Researcher: The target is a UPF0223 family protein from Lactobacillaceae, possibly a single domain of it. The site is a helical surface beside a short strand near the N-terminus, and the binder is a nanobody, numbered sequentially along its chain.

Target: MKKENNNYEYPIDYDWSTEEITNIIKFYNVIEEAYEGGVDKNKLLSAYNDFRKIVPMKMDQNNLSKRFETESGYSIYKVIKAAQGATIEYIKF

Starting nanobody: QVQLVESGGRLVQTGGSLRLSCAASGDTDSINFVGWFRQAPGKEREFVAAILWSSGSKYYADSVAGRFTISRDNAKNTVALQMNSLKPEDTAIYYCAALLRDSTSGKPDYWGQGTQVTVSS

Modelled complex:
Amino acid sequence: MKKENNNYEYPIDYDWSTEEITNIIKFYNVIEEAYEGGVDKNKLLSAYNDFRKIVPMKMDQNNLSKRFETESGYSIYKVIKAAQGATIEYIKF
Amino acid sequence: QVQLVESGGRLVQTGGSLRLSCAASGDTDSINFVGWFRQAPGKEREFVAAILWSSGSKYYADSVAGRFTISRDNAKNTVALQMNSLKPEDTAIYYCAALLRDSTSGKPDYWGQGTQVTVSS
Repeated sequence: MKKENNNYEYPIDYDWSTEEITNIIKFYNVIEEAYEGGVDKNKLLSAYNDFRKIVPMKMDQNNLSKRFETESGYSIYKVIKAAQGATIEYIKF
Repeated sequence: QVQLVESGGRLVQTGGSLRLSCAASGDTDSINFVGWFRQAPGKEREFVAAILWSSGSKYYADSVAGRFTISRDNAKNTVALQMNSLKPEDTAIYYCAALLRDSTSGKPDYWGQGTQVTVSS
């Protein structure tokens, strides 16, 4: 799947601090990289761990993931599941 | 080293439009994203919008989504913020900020000096 014209509008909360927003954007970026050219597994999982610290509740993670997929067509769930089960160091969709 | 210079802030009426510009210079190849933040009197600085340097993907705070558009002119290394349907609540100093790809702090590495936007009723 391809992004339309590369102009997605991704969800950003809310009352997050500047540091939290920066890390969320970095996480969304690595998900995009997985679909658009591939990304290092360890980079992806590190960004995911940072994301989970900012959004610790699974319900909130799921809500953001749904909004992200609505905008981009990219599934955070599938990318993370692939990274967690991968035997190689590179994740590409 | 990256330098950021904002311009375009001024007084406008409620419902009006305004375009801010942020010129980036120096080691711009090291930039991961450029964002706009704002600080109203007596309030903490808050996120407005960001654009990823390589992909052009855009991020907006919910309070400005649908009214503001961030864009990048690759030829000039400038980032613009088009602000439509302005409200008095948008009154603030608007700052351009850059995060580098190798940043370890989780905070933007460089900030501009800010440009004042005032929206009158």

Modeller: Every structure and binding effect here is inferred by computation, and none is observed.

Researcher: What happens with N32V in CDR1 and G106R in CDR3?

Modeller: Computed binding goes up, making this the current lead. The starting design has no reliable placement on the target. Now V32 rests against target N29, while R106 touches E19, forms a salt bridge with D50 and makes a backbone hydrogen bond to N23. Arginine suits that acidic patch, but neither edit is tested alone.

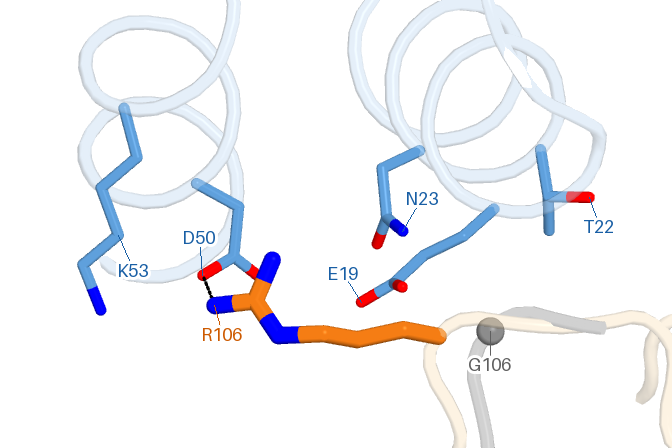
G106R near target E19, N23 and D50, with old side chains gray, new ones orange and target residues blue. Only one of the repeated predictions is pictured each time, with dashes for its possible hydrogen bonds; the text goes by what most predictions agree on, which may be fewer bonds.

Researcher: And L99R, in CDR3?

Modeller: Predicted binding is sharply reduced, so leucine stays. L99 lies against target T22 and K26, whereas the arginine design finds no dependable pose. A positive charge beside K26 is plausibly unwelcome.

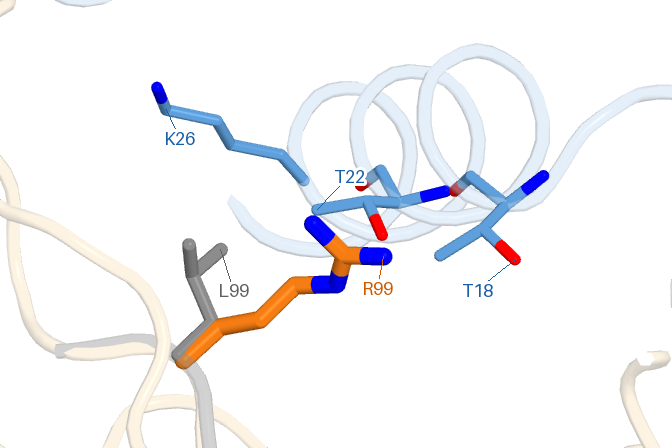
L99R laid onto the earlier pose, near target T18, T22 and K26.

Researcher: How does Y59S in CDR2 fare?

Modeller: It comes out behind in the prediction and is dropped. Y59 reaches a hydrophobic cluster of target Y10, I12, I25 and Y28. With serine, probably too small and polar to fill that space, the pose becomes uncertain.

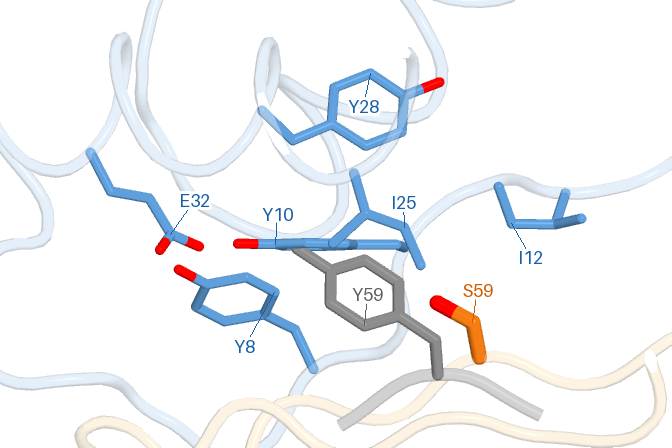
Y59S among target Y10, I12, I25 and Y28.

Researcher: What about F33Q in CDR1 with Y59V?

Modeller: Computed binding goes down steeply, and neither is kept. F33 normally covers target T22 and I25, and Y59 the cluster, but this design has no settled pose. Both aromatic rings go at once, so the blame cannot be divided.

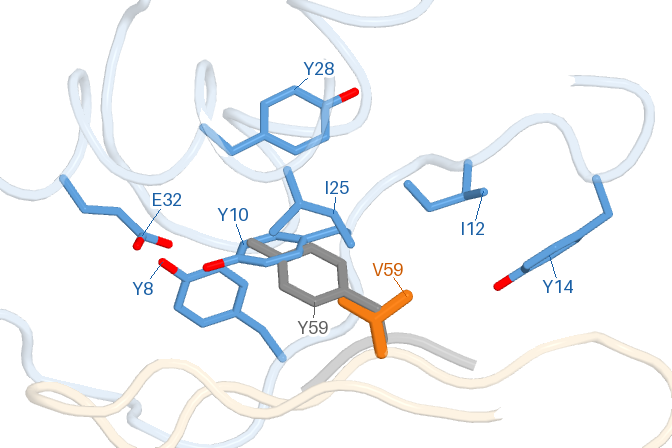
Y59V among target Y10, I12, I25 and Y28.

Researcher: What does K107T do in CDR3?

Modeller: Predicted binding is greatly improved, and this becomes the current lead. Lysine touches target E19 without a salt bridge, while threonine touches both T18 and E19. Binder K58 also gains a backbone hydrogen bond to target Y10, and F37 meets I21, though some other contacts lapse. The compact side chain may let the nanobody seat better.

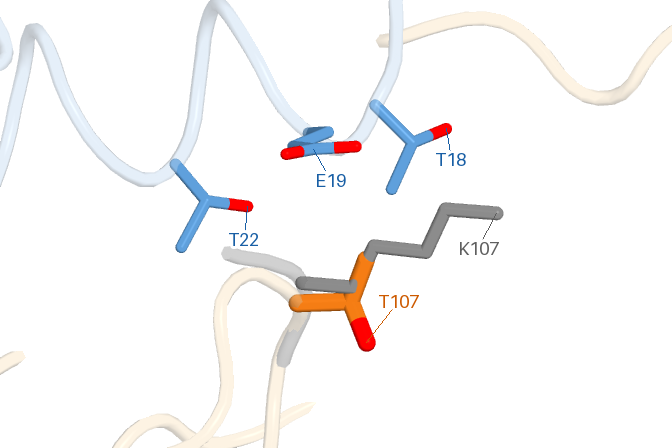
K107T beside target T18, E19 and T22.

Researcher: And K58I, in CDR2?

Modeller: Predicted binding is essentially unchanged, so K58 remains. Either residue touches target E9 and forms backbone hydrogen bonds with Y8 and Y10. Such strand-like pairing needs no particular side chain, which likely explains the tolerance.

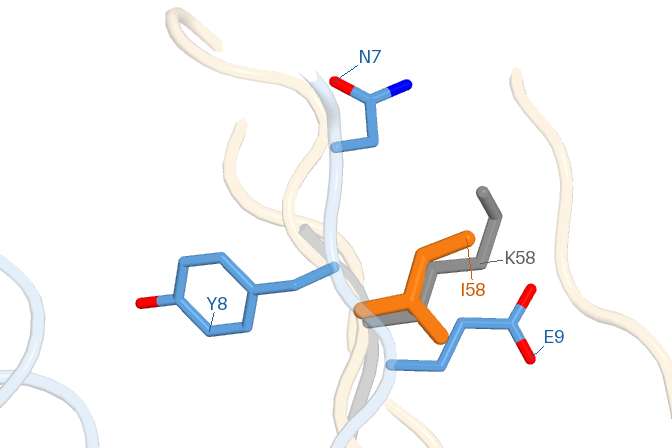
K58I beside target N7, Y8 and E9.

Researcher: How about G56I with S57V, in the same loop?

Modeller: The pair comes out far behind in the prediction and is discarded. G56 only grazes target N7, and S57 sits against Y8, hydrogen bonding to its backbone. I56 instead touches N6, and V57 touches Y10 but lacks that bond. Losing the hydroxyl or glycine's flexibility could each matter.

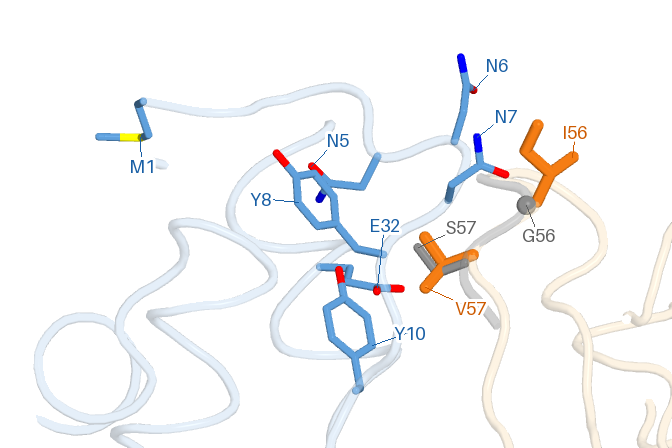
G56I and S57V near target N6, N7, Y8 and Y10.

Researcher: What about S57L alone?

Modeller: Computed binding goes down heavily, so serine stays. The pose shifts: leucine meets target F68 and E71 instead of Y8, and binder K58 loses its backbone bond to Y8. Polar contacts appear elsewhere, but this spot seems to need something small that can hydrogen bond.

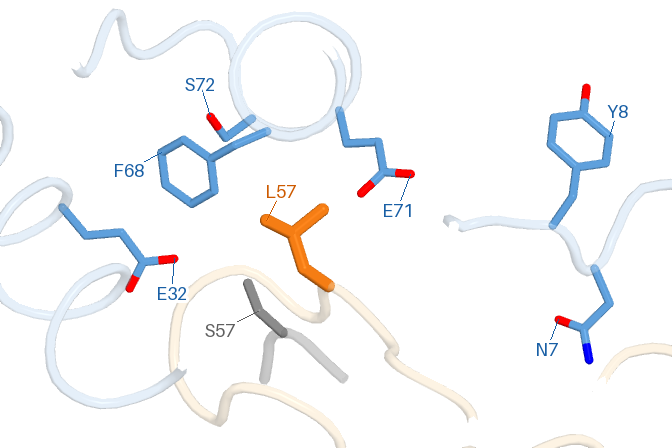
S57L with target Y8, F68 and E71.

Researcher: How does F33V do by itself?

Modeller: Predicted binding is reduced, and the edit is set aside. Valine keeps the contact with target I25 but loses T22, despite new CDR3 hydrogen bonds to K26 nearby. Phenylalanine's reach across a helical turn appears useful.

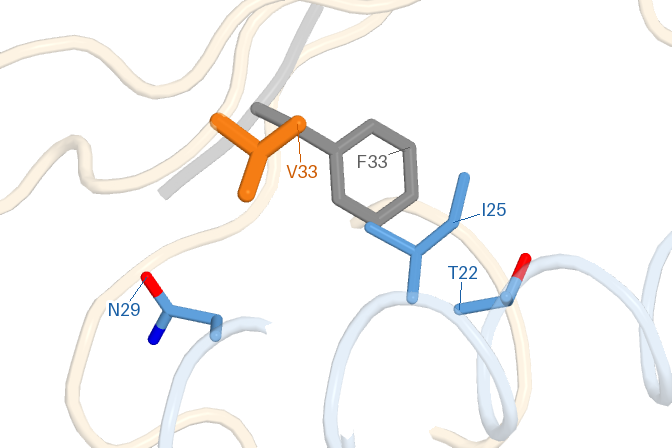
F33V beside target T22, I25 and N29.

Researcher: And R106G with P108M, in CDR3?

Modeller: This design falls far behind in the prediction, leaving the current lead intact. Glycine keeps the backbone bond to target N23 but forfeits arginine's salt bridges, here with both E19 and D50. Methionine touches T22 as proline does. The lost charge pairing is a likely cause, though the edits come together.

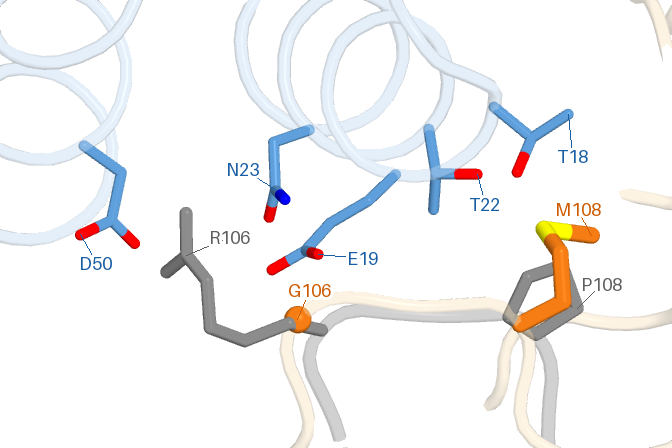
R106G and P108M near target E19, T22, N23 and D50.

Researcher: What comes of T107N?

Modeller: Computed binding goes down, so threonine is retained. Asparagine still touches target E19 and adds a hydrogen bond to its backbone, but loses T18. Lysine also misses T18, suggesting that threonine's fit there matters more than an extra polar bond.

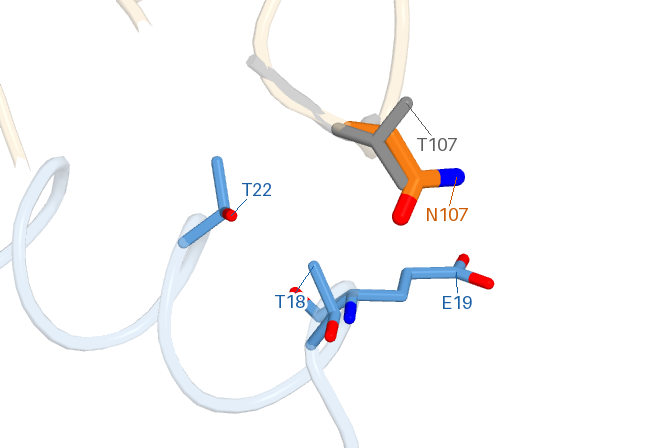
T107N beside target T18, E19 and T22.

Researcher: What about F33Q with T107H?

Modeller: Predicted binding is greatly reduced, and both are dropped. The edits replace the residues lying against target T22 and I25 and against T18 and E19, and no trustworthy pose remains. Both positions are sensitive on their own, so either could be responsible.

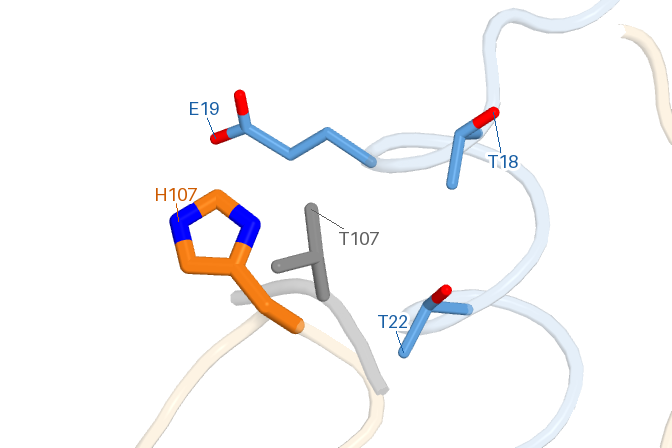
T107H laid onto the earlier pose, near target T18, E19 and T22.

Researcher: How does S57Y fare?

Modeller: It comes out far behind in the prediction and is not kept. Tyrosine gives up serine's hold on target Y8 and merely brushes Y74. As with leucine, the pose moves and binder K58 loses its bond to Y8, so a hydroxyl apparently cannot make up for the bulk.

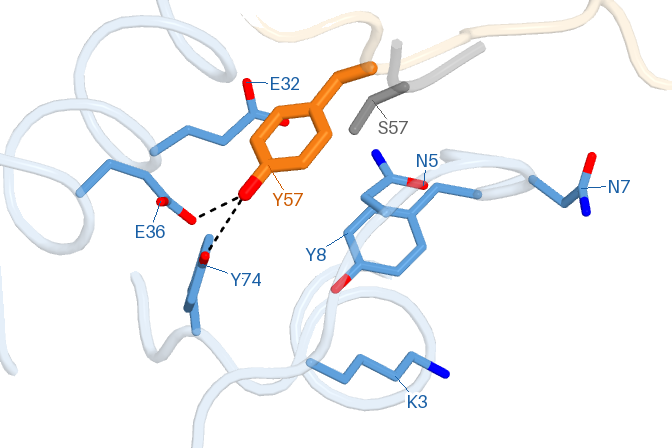
S57Y with target N7, Y8, E32 and Y74.

Researcher: And S54I, in CDR2?

Modeller: Computed binding holds about level, and S54 stays. Neither side chain makes lasting contact with the target. Elsewhere binder R101 gains a salt bridge with target E33 but also nears the positive K43.

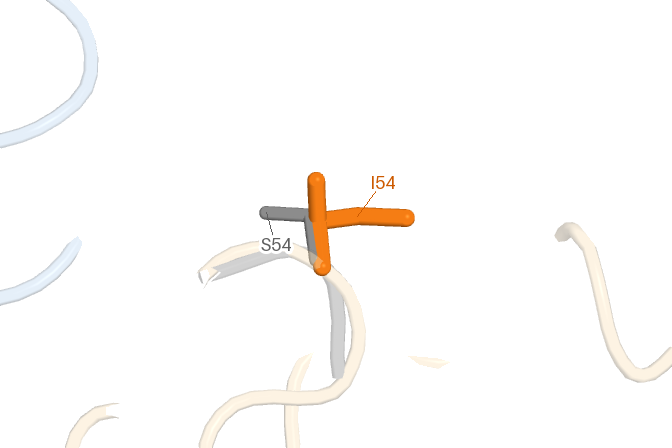
S54I, with no target residue close enough to be drawn.

Researcher: What happens with R101P and P108M, in CDR3?

Modeller: Computed binding goes down, so neither is carried forward. Position 101 has no consistent contact before or after, and 108 still touches target T22. Binder T107 loses T18, but the contacts explain little. Moving a proline may reshape the loop.

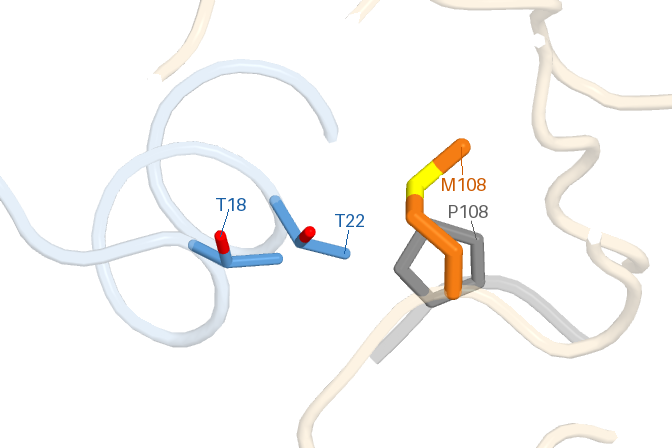
P108M beside target T18 and T22.

Researcher: What does Y59M do?

Modeller: It comes out ahead in the prediction and becomes the current lead. Methionine gives up tyrosine's contact and hydrogen bond with target Y8 but keeps Y10, I12, I25 and Y28. Binder S57 now touches Y10, while Y60 loses a backbone bond to it. Read alongside serine, this suggests the cluster wants hydrophobic bulk, and a flexible chain may fit better than a ring.

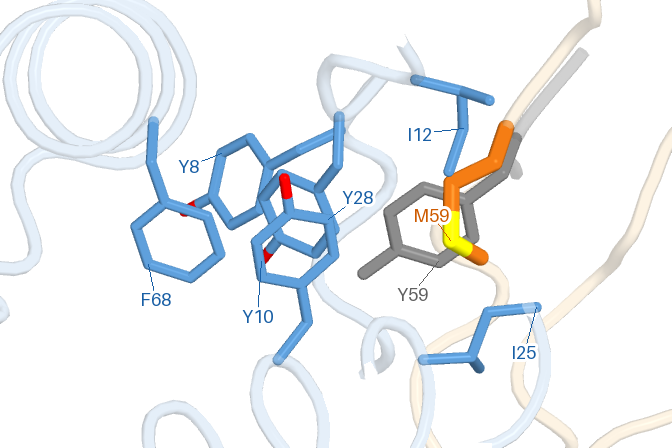
Y59M among target Y8, Y10, I12, I25 and Y28.

Researcher: And K58I on this background?

Modeller: Predicted binding is again about the same, so lysine stays. Isoleucine trades a hydrogen bond to target N7 for contact with E9, and the backbone bonds to Y8 and Y10 persist.

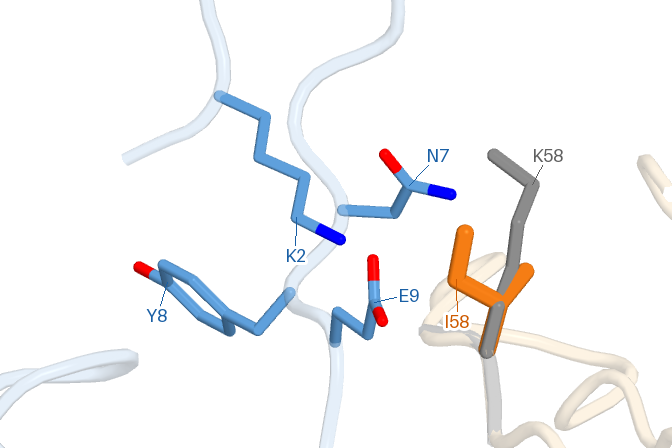
K58I beside target N7, Y8 and E9.

Researcher: Which design is best overall?

Modeller: The one carrying N32V, Y59M, G106R and K107T. Its predicted binding is far better than the start's, with a confidently modelled interface.

Final nanobody: QVQLVESGGRLVQTGGSLRLSCAASGDTDSIVFVGWFRQAPGKEREFVAAILWSSGSKMYADSVAGRFTISRDNAKNTVALQMNSLKPEDTAIYYCAALLRDSTSRTPDYWGQGTQVTVSS

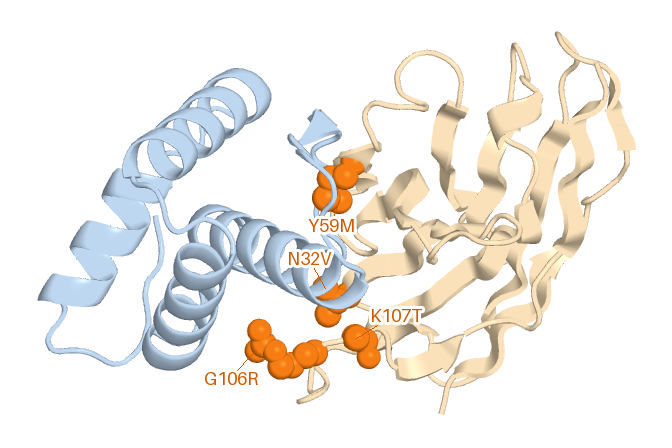
The whole final complex, target pale blue and binder pale orange, with side chains that differ from the start as orange spheres.

Researcher: So what does this target want from a binder?

Modeller: The predictions favor a sizeable hydrophobic side chain at binder 59, methionine best of those tried, in the target's Y10, I12, I25 and Y28 cluster. Beside it they favor a small serine at 57 and backbone pairing from 58 to target Y8 and Y10. Along the helix, they favor binder F33 over T22 and I25, L99 against T22 and K26, and T107 against T18 and E19. R106 facing E19 and D50 and V32 against N29 also feature, though neither is isolated.

Positions 54 and 58 tolerate isoleucine. The predictions disfavor bulk at 57, arginine at 99, a small side chain at 33 or 59, and lysine or asparagine at 107.